# Designing a minibinder against a Nevskiaceae XRE family regulator

This site on an XRE family transcriptional regulator from Nevskiaceae offers few large side chains to grip. Its helices and loops are rich in alanine and glycine, with acidic residues among the nonpolar ones, so a binder must pack closely without leaving polar groups short of partners.

Target sequence: MPRSRKSRYADEYRVLLELLADARIASGITQVELSKKTGTSQGMLSKIERGVVRIDMADLLDYIDGIGADPIAFMTSYLKAIGWKPSGKKRKS

Starting binder, 86 residues: DEEENKKYVKEVVEELRKRGIEYQVRQFGDFIYIKIFPSEKYRIFFVIGKRKYYLVDEDINMEGAKSFEEALEKFEKIIEEVLKEQ

Predicted complex (target, then binder):
Amino acid sequence: MPRSRKSRYADEYRVLLELLADARIASGITQVELSKKTGTSQGMLSKIERGVVRIDMADLLDYIDGIGADPIAFMTSYLKAIGWKPSGKKRKS
Amino acid sequence: DEEENKKYVKEVVEELRKRGIEYQVRQFGDFIYIKIFPSEKYRIFFVIGKRKYYLVDEDINMEGAKSFEEALEKFEKIIEEVLKEQ
């Protein structure tokens, strides 16, 4: 039986939120400015960054685009930060 | 350009190591930032990319510079001020 991914979600999700907020800050963009670009209210962005409300994939892509970052580059950074490895590499004979 | 930015990052990191200051380096393509922890509650980002060099804190107080050397000088002044308050 493969292991449940739920036992790892809390730590990996926290890293995602840290990277999102760090990327926004490094880009010099306030939550108010980002809310105008994404259509997500500033209050909701604050709750997302603090982990009070979960972000879905569409809102995640809008967030990353709104700060002017490349979504592929961002996700590459995230995968590295959590040590993610594709399961296909485990099939060596 | 990417090689130049990597050299700039090394220079900042060496200054941080000399002072024993914790940091994290992140890269998104040509965009690099160094998250710097001068104390337990103060965070600064040194951002290096696309011929832009600036410092920014969590409240989006930004200090831009026309060159890496200018940004490094501003960074060193901020770090010295933070360390003196310790």

All structures here are computed, and every statement about binding comes from a prediction, not a measurement.

The starting binder presents a β-sheet to the target. Its Tyr33, Phe45, Val47 and Val56 together cover target Asp22, Ile25 and Ala26, while Lys35 forms salt bridges with target Glu18 and Asp22. Each step mutates the working design, the best so far. Residues belong to the binder unless marked as the target's.

## Step 1: Asp30 to Asn, Phe45 to Tyr, Val56 to Lys

Predicted binding is greatly reduced, and the variant has no reliable pose. In the working design, Phe45 and Val56 both lie against target Ile25, while Asp30 has no consistent partner. A charge in Val56's nonpolar setting may be costly, but the mutations are not tested separately.

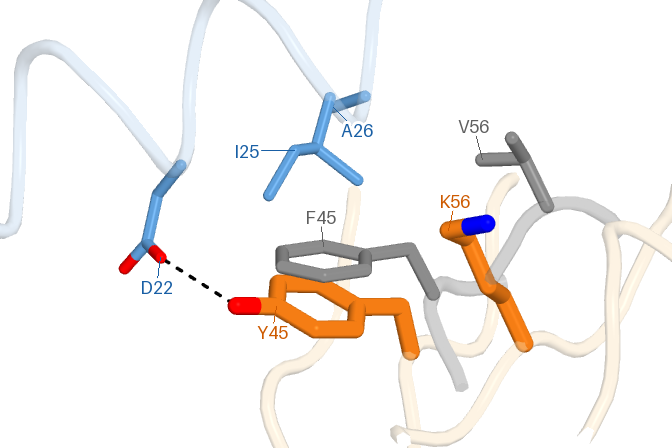
Phe45 to Tyr and Val56 to Lys beside target Asp22, Ile25 and Ala26, with old side chains gray, new ones orange and target residues blue. Throughout, dashed lines are the polar contacts of just the one model drawn; the text counts only contacts that most of the models share.

## Step 2: Tyr33 to Arg, Tyr54 to Phe, Ile60 to Val

This set is predicted to be very damaging. The new contacts are uncertain, but chemically it removes the ring over target Asp22 and Ala26, deletes the hydroxyl bonded to that alanine's backbone, and shortens a side chain reaching target Ile25 and the following loop.

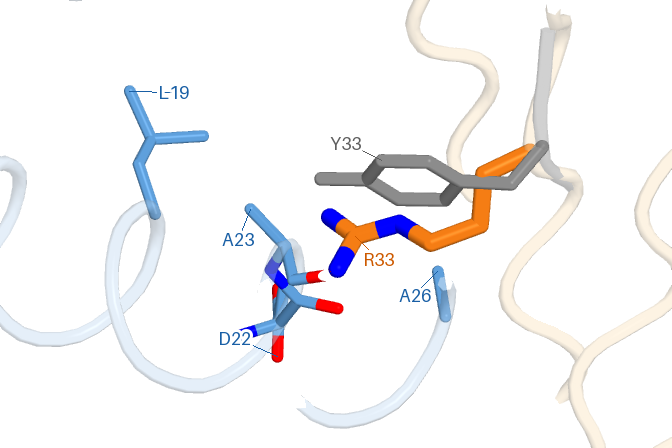
Tyr33 to Arg, overlaid on the earlier pose, near target Asp22, Ala23 and Ala26.

## Step 3: Phe45 to Leu, Val56 to Ser, Glu58 to Asn

Computed binding goes down sharply, with no dependable complex. All three original residues contact target Ile25, and smaller replacements, two of them polar, probably cover it poorly.

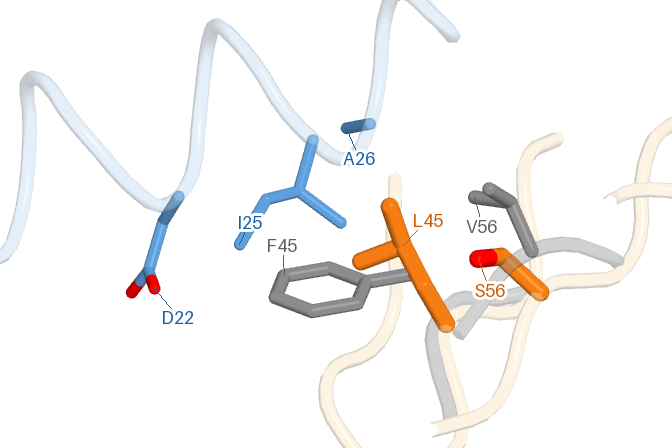
Phe45 to Leu and Val56 to Ser, overlaid on the earlier pose, near target Asp22, Ile25 and Ala26.

## Step 4: Phe31 to Met, Tyr33 to Trp, Asp57 to Glu

Predicted binding is much reduced, and the binder's placement is unclear. Phe31 and Tyr33 originally meet target Ala26, whereas Asp57 only grazes target Ile25. Losing one ring and enlarging another may spoil the fit around the alanine.

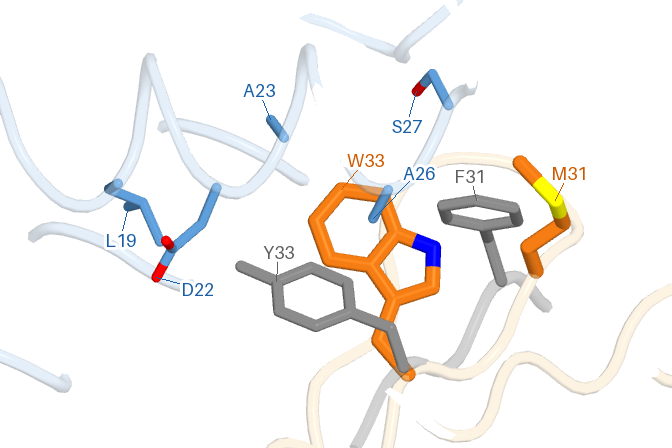
Tyr33 to Trp and Phe31 to Met around target Asp22, Ala26 and Ser27.

## Step 5: Gln24 to Met, Asp57 to Leu, Glu58 to Gln

These mutations are predicted to be strongly damaging, leaving no trustworthy pose. Glu58 rests on target Ile25 beforehand, but the other two residues hardly reach the target. The contacts do not explain so large a loss.

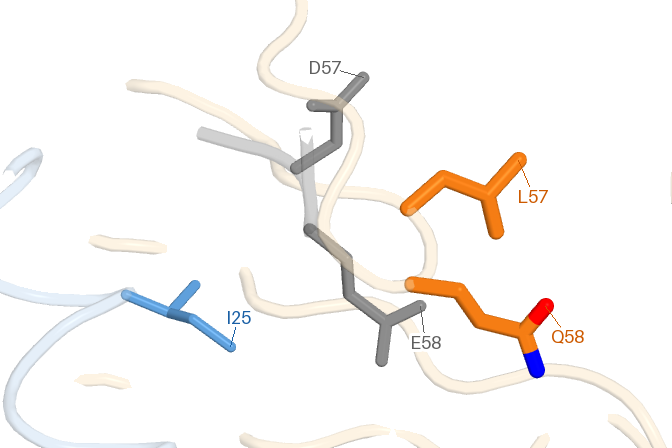
Glu58 to Gln and Asp57 to Leu beside target Ile25.

## Step 6: Phe45 to Leu, Tyr54 to Leu, Asp57 to Glu

Computed binding drops steeply, and no clear pose emerges. Leucine cannot reproduce Tyr54's hydrogen bond to the backbone of target Ala26, and may cover target Asp22 and Ile25 less fully than Phe45 does.

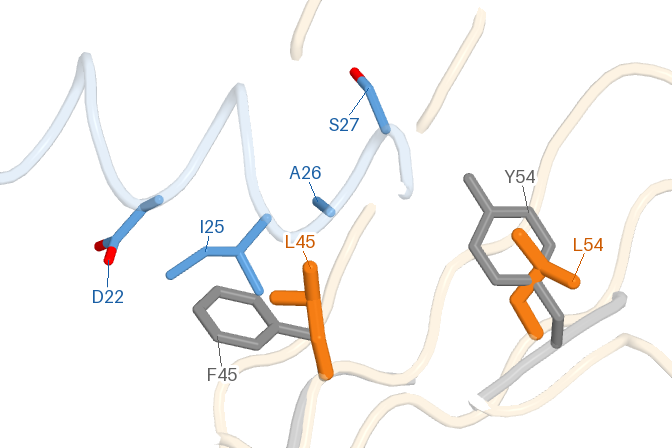
Phe45 to Leu and Tyr54 to Leu, overlaid on the earlier pose, near target Asp22, Ile25 and Ala26.

## Step 7: Gln27 to Asp, Phe28 to Met, Glu58 to Lys

Predicted binding is improved, and all three mutations enter the working design. Phe28 lay against target Ala23, Ala73, Phe74 and Ser77. Met28 contacts target Ala69 and Phe74 and makes a backbone-to-backbone hydrogen bond with target Asp70. Asp27 turns a glancing contact with target Ser77 into a backbone hydrogen bond, while position 58 releases target Ile25.

Elsewhere, Phe31 gains target Ser27 and Ala69, Tyr33 gains target Ala23, and Ile60 loses target Ile29. Flexible methionine may let the loop settle closer, though its contribution is not isolated.

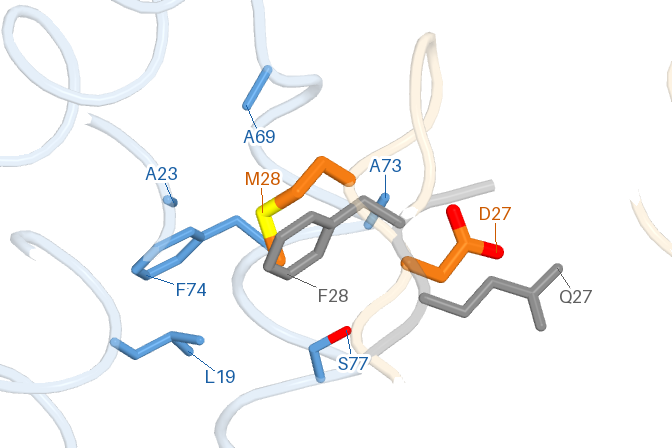
Phe28 to Met and Gln27 to Asp near target Ala69, Phe74 and Ser77.

## Step 8: Arg26 to Val, Phe45 to Arg, Val47 to Trp

The combination is predicted to be severely damaging, and its pose is unresolved. Arg26 previously reaches target Leu19, while Phe45 and Val47 share target Ala26. Added charge and bulk plausibly disrupt this compact patch.

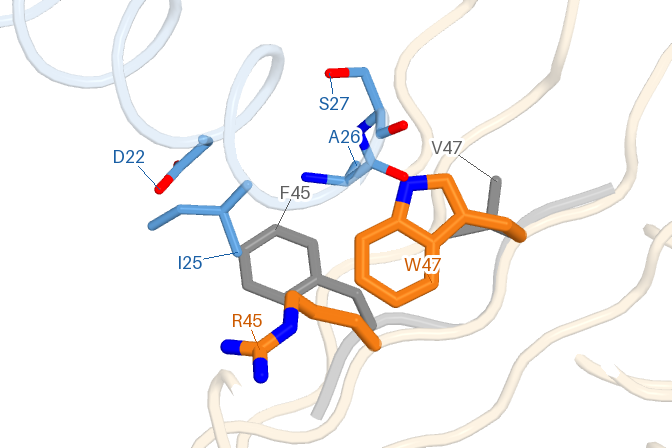
Phe45 to Arg and Val47 to Trp, overlaid on the earlier pose, near target Asp22, Ile25 and Ala26.

## Step 9: Arg26 to Met, Lys35 to Glu, Tyr54 to Asn

Computed binding goes down. Met26 keeps the contact with target Leu19, while position 54 loses its faint touch on target Ser27 and Ile60 leaves target Ile25. Glu35 exchanges salt bridges to target Glu18 and Asp22 for one to target Arg8. It also sits near target Asp22, a likely repulsion, even though binder Arg43 now pairs with that aspartate.

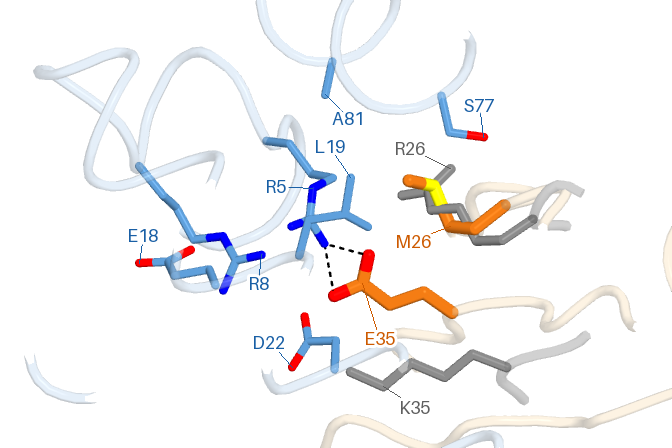
Lys35 to Glu and Arg26 to Met with target Arg8, Glu18, Leu19 and Asp22.

## Step 10: Met28 to Tyr, Lys50 to Trp, Ile60 to Tyr

Predicted binding is heavily reduced, with no convincing pose. Rigid rings may fit poorly where Met28 meets target Ala69 and Phe74 and where Ile60 meets target Ile25. The lysine that hydrogen-bonds to the backbone of target Ile67 is also gone.

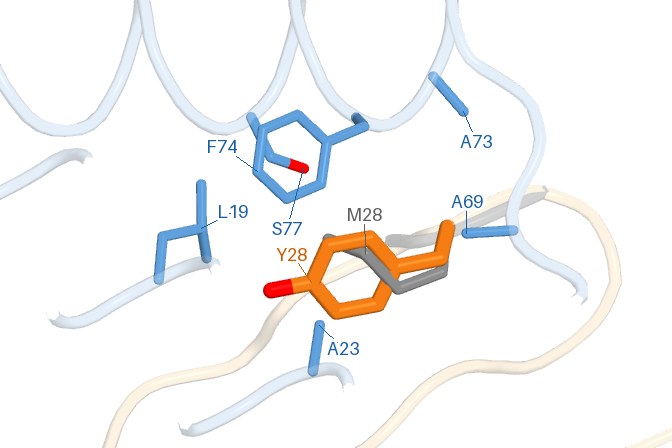
Met28 to Tyr, overlaid on the earlier pose, near target Ala69 and Phe74.

## Step 11: Met28 to Glu, Lys50 to Phe, Ile60 to Leu

This set is also predicted to be highly damaging, and the binder cannot be placed reliably. Glutamate probably suits Met28's nonpolar surroundings badly, and a phenylalanine side chain cannot hydrogen-bond to target Ile67.

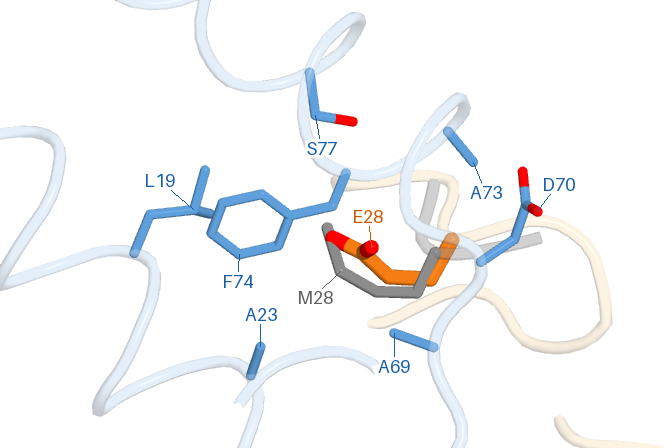
Met28 to Glu, overlaid on the earlier pose, near target Ala69, Asp70 and Phe74.

## Step 12: Asp30 to Asn, Phe45 to Tyr, Gly49 to Lys

These mutations are predicted to be advantageous, and all are carried forward. Asn30 hydrogen-bonds to the backbone of target Gly68, which Asp30 only brushed; unlike a carboxylate, an amide can donate to a carbonyl. Tyr45 preserves the packing against target Asp22, Ile25 and Ala26 and adds a hydrogen bond to the aspartate. Position 49 remains without a steady partner, and Lys35 loses its bridge to target Glu18.

The new hydrogen bonds plausibly explain the gain. Asn30 and Tyr45 also appear in step 1, which casts suspicion on Lys56 there, although the background differs.

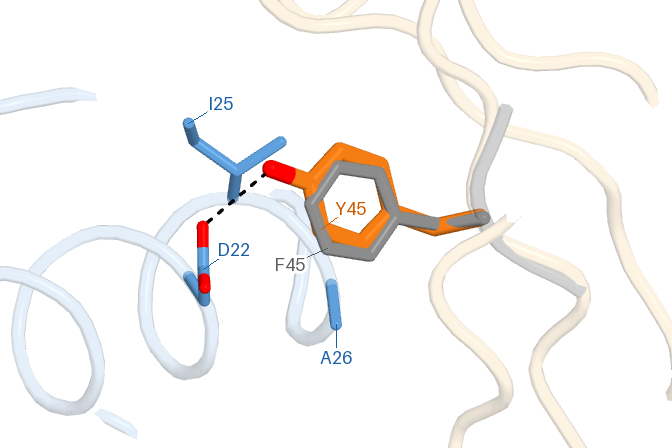
Phe45 to Tyr beside target Asp22, Ile25 and Ala26.

## Step 13: Val47 to Ala, Leu72 to Lys, Glu76 to Lys

Predicted binding is reduced. Ala47 still meets target Ala26, Phe31 gains target Gly68, and Lys35 regains target Glu18, so the contacts offer little explanation. Alanine may pack more thinly, or the two lysines, off the interface, may unsettle the binder's second helix.

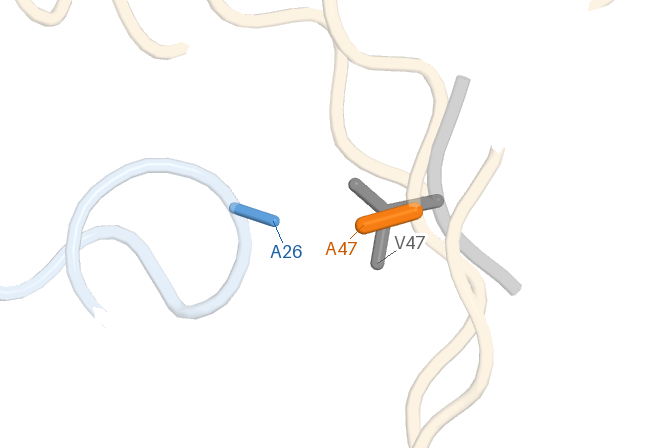
Val47 to Ala opposite target Ala26.

## Step 14: Met28 to Glu, Tyr45 to Leu, Lys58 to Arg

Computed binding goes far down, and the pose shifts. Glu28 keeps none of methionine's contacts, Leu45 merely skims target Ala26, and Arg58 finds no lasting partner. Tyr54 loses its hydrogen bond, and Lys35 and Ile60 lose some packing, suggesting that positions 28 and 45 together help position the sheet.

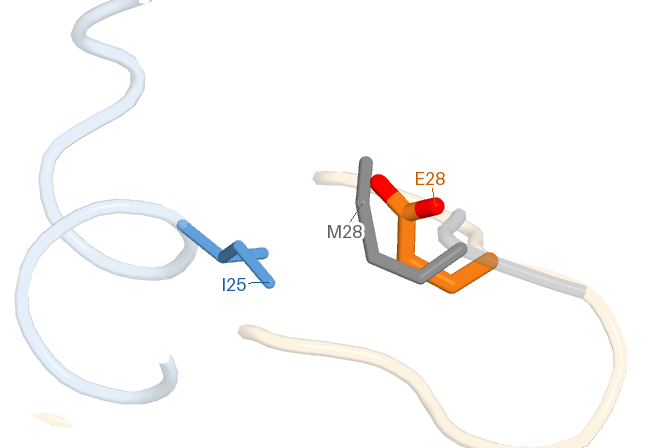
Met28 to Glu, with the old binder overlaid on the variant's pose and target Ile25 drawn.

## Step 15: Arg26 to Phe, Val47 to Ala, Val56 to Lys

A large reduction in predicted binding follows. Phe26 retains target Leu19, but Ala47 and Lys56 scarcely reach target Ala26 and Ile25, respectively. Met28 and Ile60 also lose packing, although Phe31 and Lys35 each gain a contact. The two valines likely help seat the sheet on the target helix.

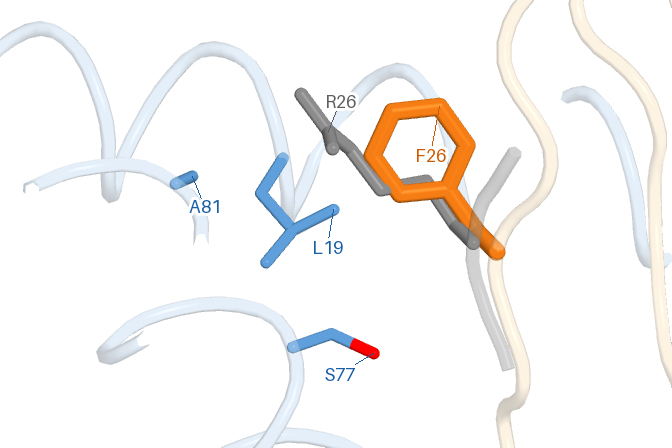
Arg26 to Phe near target Leu19, Ser77 and Ala81.

## Step 16: Phe31 to Leu, Val56 to Tyr, Lys58 to Trp

The changes are predicted to be very damaging and yield no credible pose. Leucine may not span target Ala26, Ser27 and Ala69 as Phe31 does, and two new rings could crowd target Ile25.

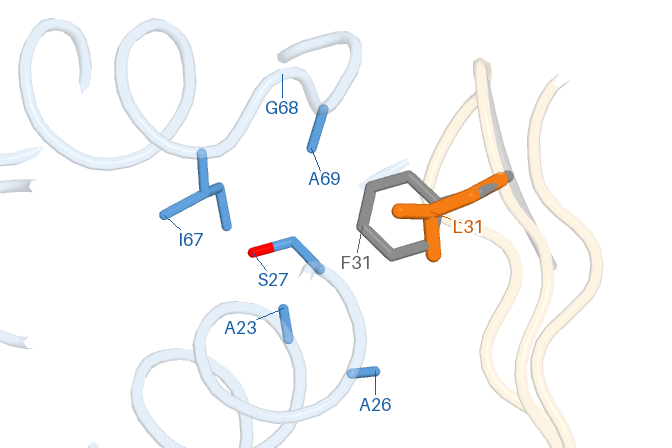
Phe31 to Leu, overlaid on the earlier pose, near target Ala26, Ser27 and Ala69.

## Step 17: Asp27 to Thr, Tyr45 to Trp, Ile60 to Leu

Computed binding falls sharply. Thr27 keeps the backbone hydrogen bond to target Ser77, and Lys35 recovers target Glu18. However, Trp45 and Leu60 contact only target Ile25: the first gives up target Asp22 and Ala26, the second target Gly28 and Thr30. Shape seems to matter here beyond hydrophobicity.

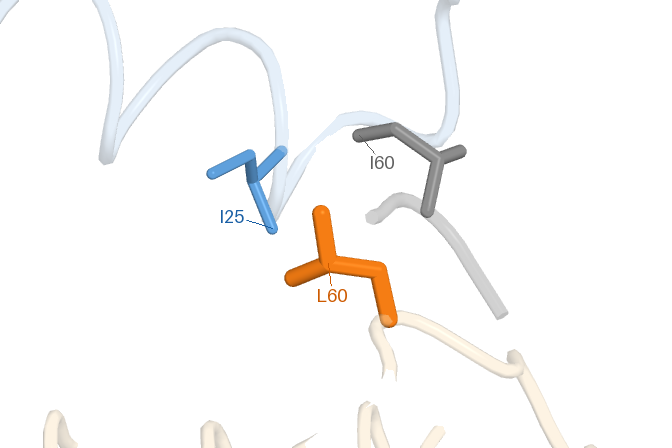
Ile60 to Leu beside target Ile25, with the old binder overlaid on the variant's pose.

## The final design and what the target wants

The best design comes from step 12 and has far better predicted binding than the start. It carries Gln27 to Asp, Phe28 to Met, Asp30 to Asn, Phe45 to Tyr, Gly49 to Lys and Glu58 to Lys.

Final sequence: DEEENKKYVKEVVEELRKRGIEYQVRDMGNFIYIKIFPSEKYRIYFVIKKRKYYLVDKDINMEGAKSFEEALEKFEKIIEEVLKEQ

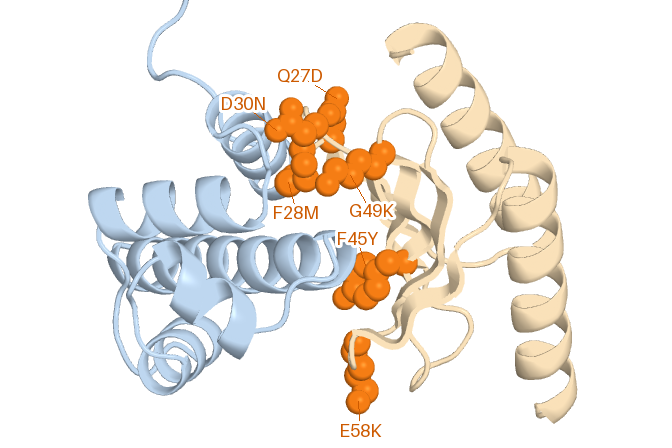
The final complex, with the target pale blue, the binder pale orange and side chains changed from the start as orange spheres.

Because mutations come in threes, individual preferences are inferred. The predictions favor close packing around target Ile25 and Ala26, using aromatic Phe31, Tyr33 and Tyr45 with β-branched Val47, Val56 and Ile60. They also favor flexible, nonpolar Met28 against target Ala69 and Phe74. Target Asp22 appears best served by a positive charge at 35 and a hydroxyl at 45, and the target backbone by hydrogen-bond donors at 30 and 54.

The predictions disfavor combinations that put an acid at 28 or 35, place a positive charge at 33, 45 or 56, resize the two valines, or exchange the central rings for leucine or tryptophan.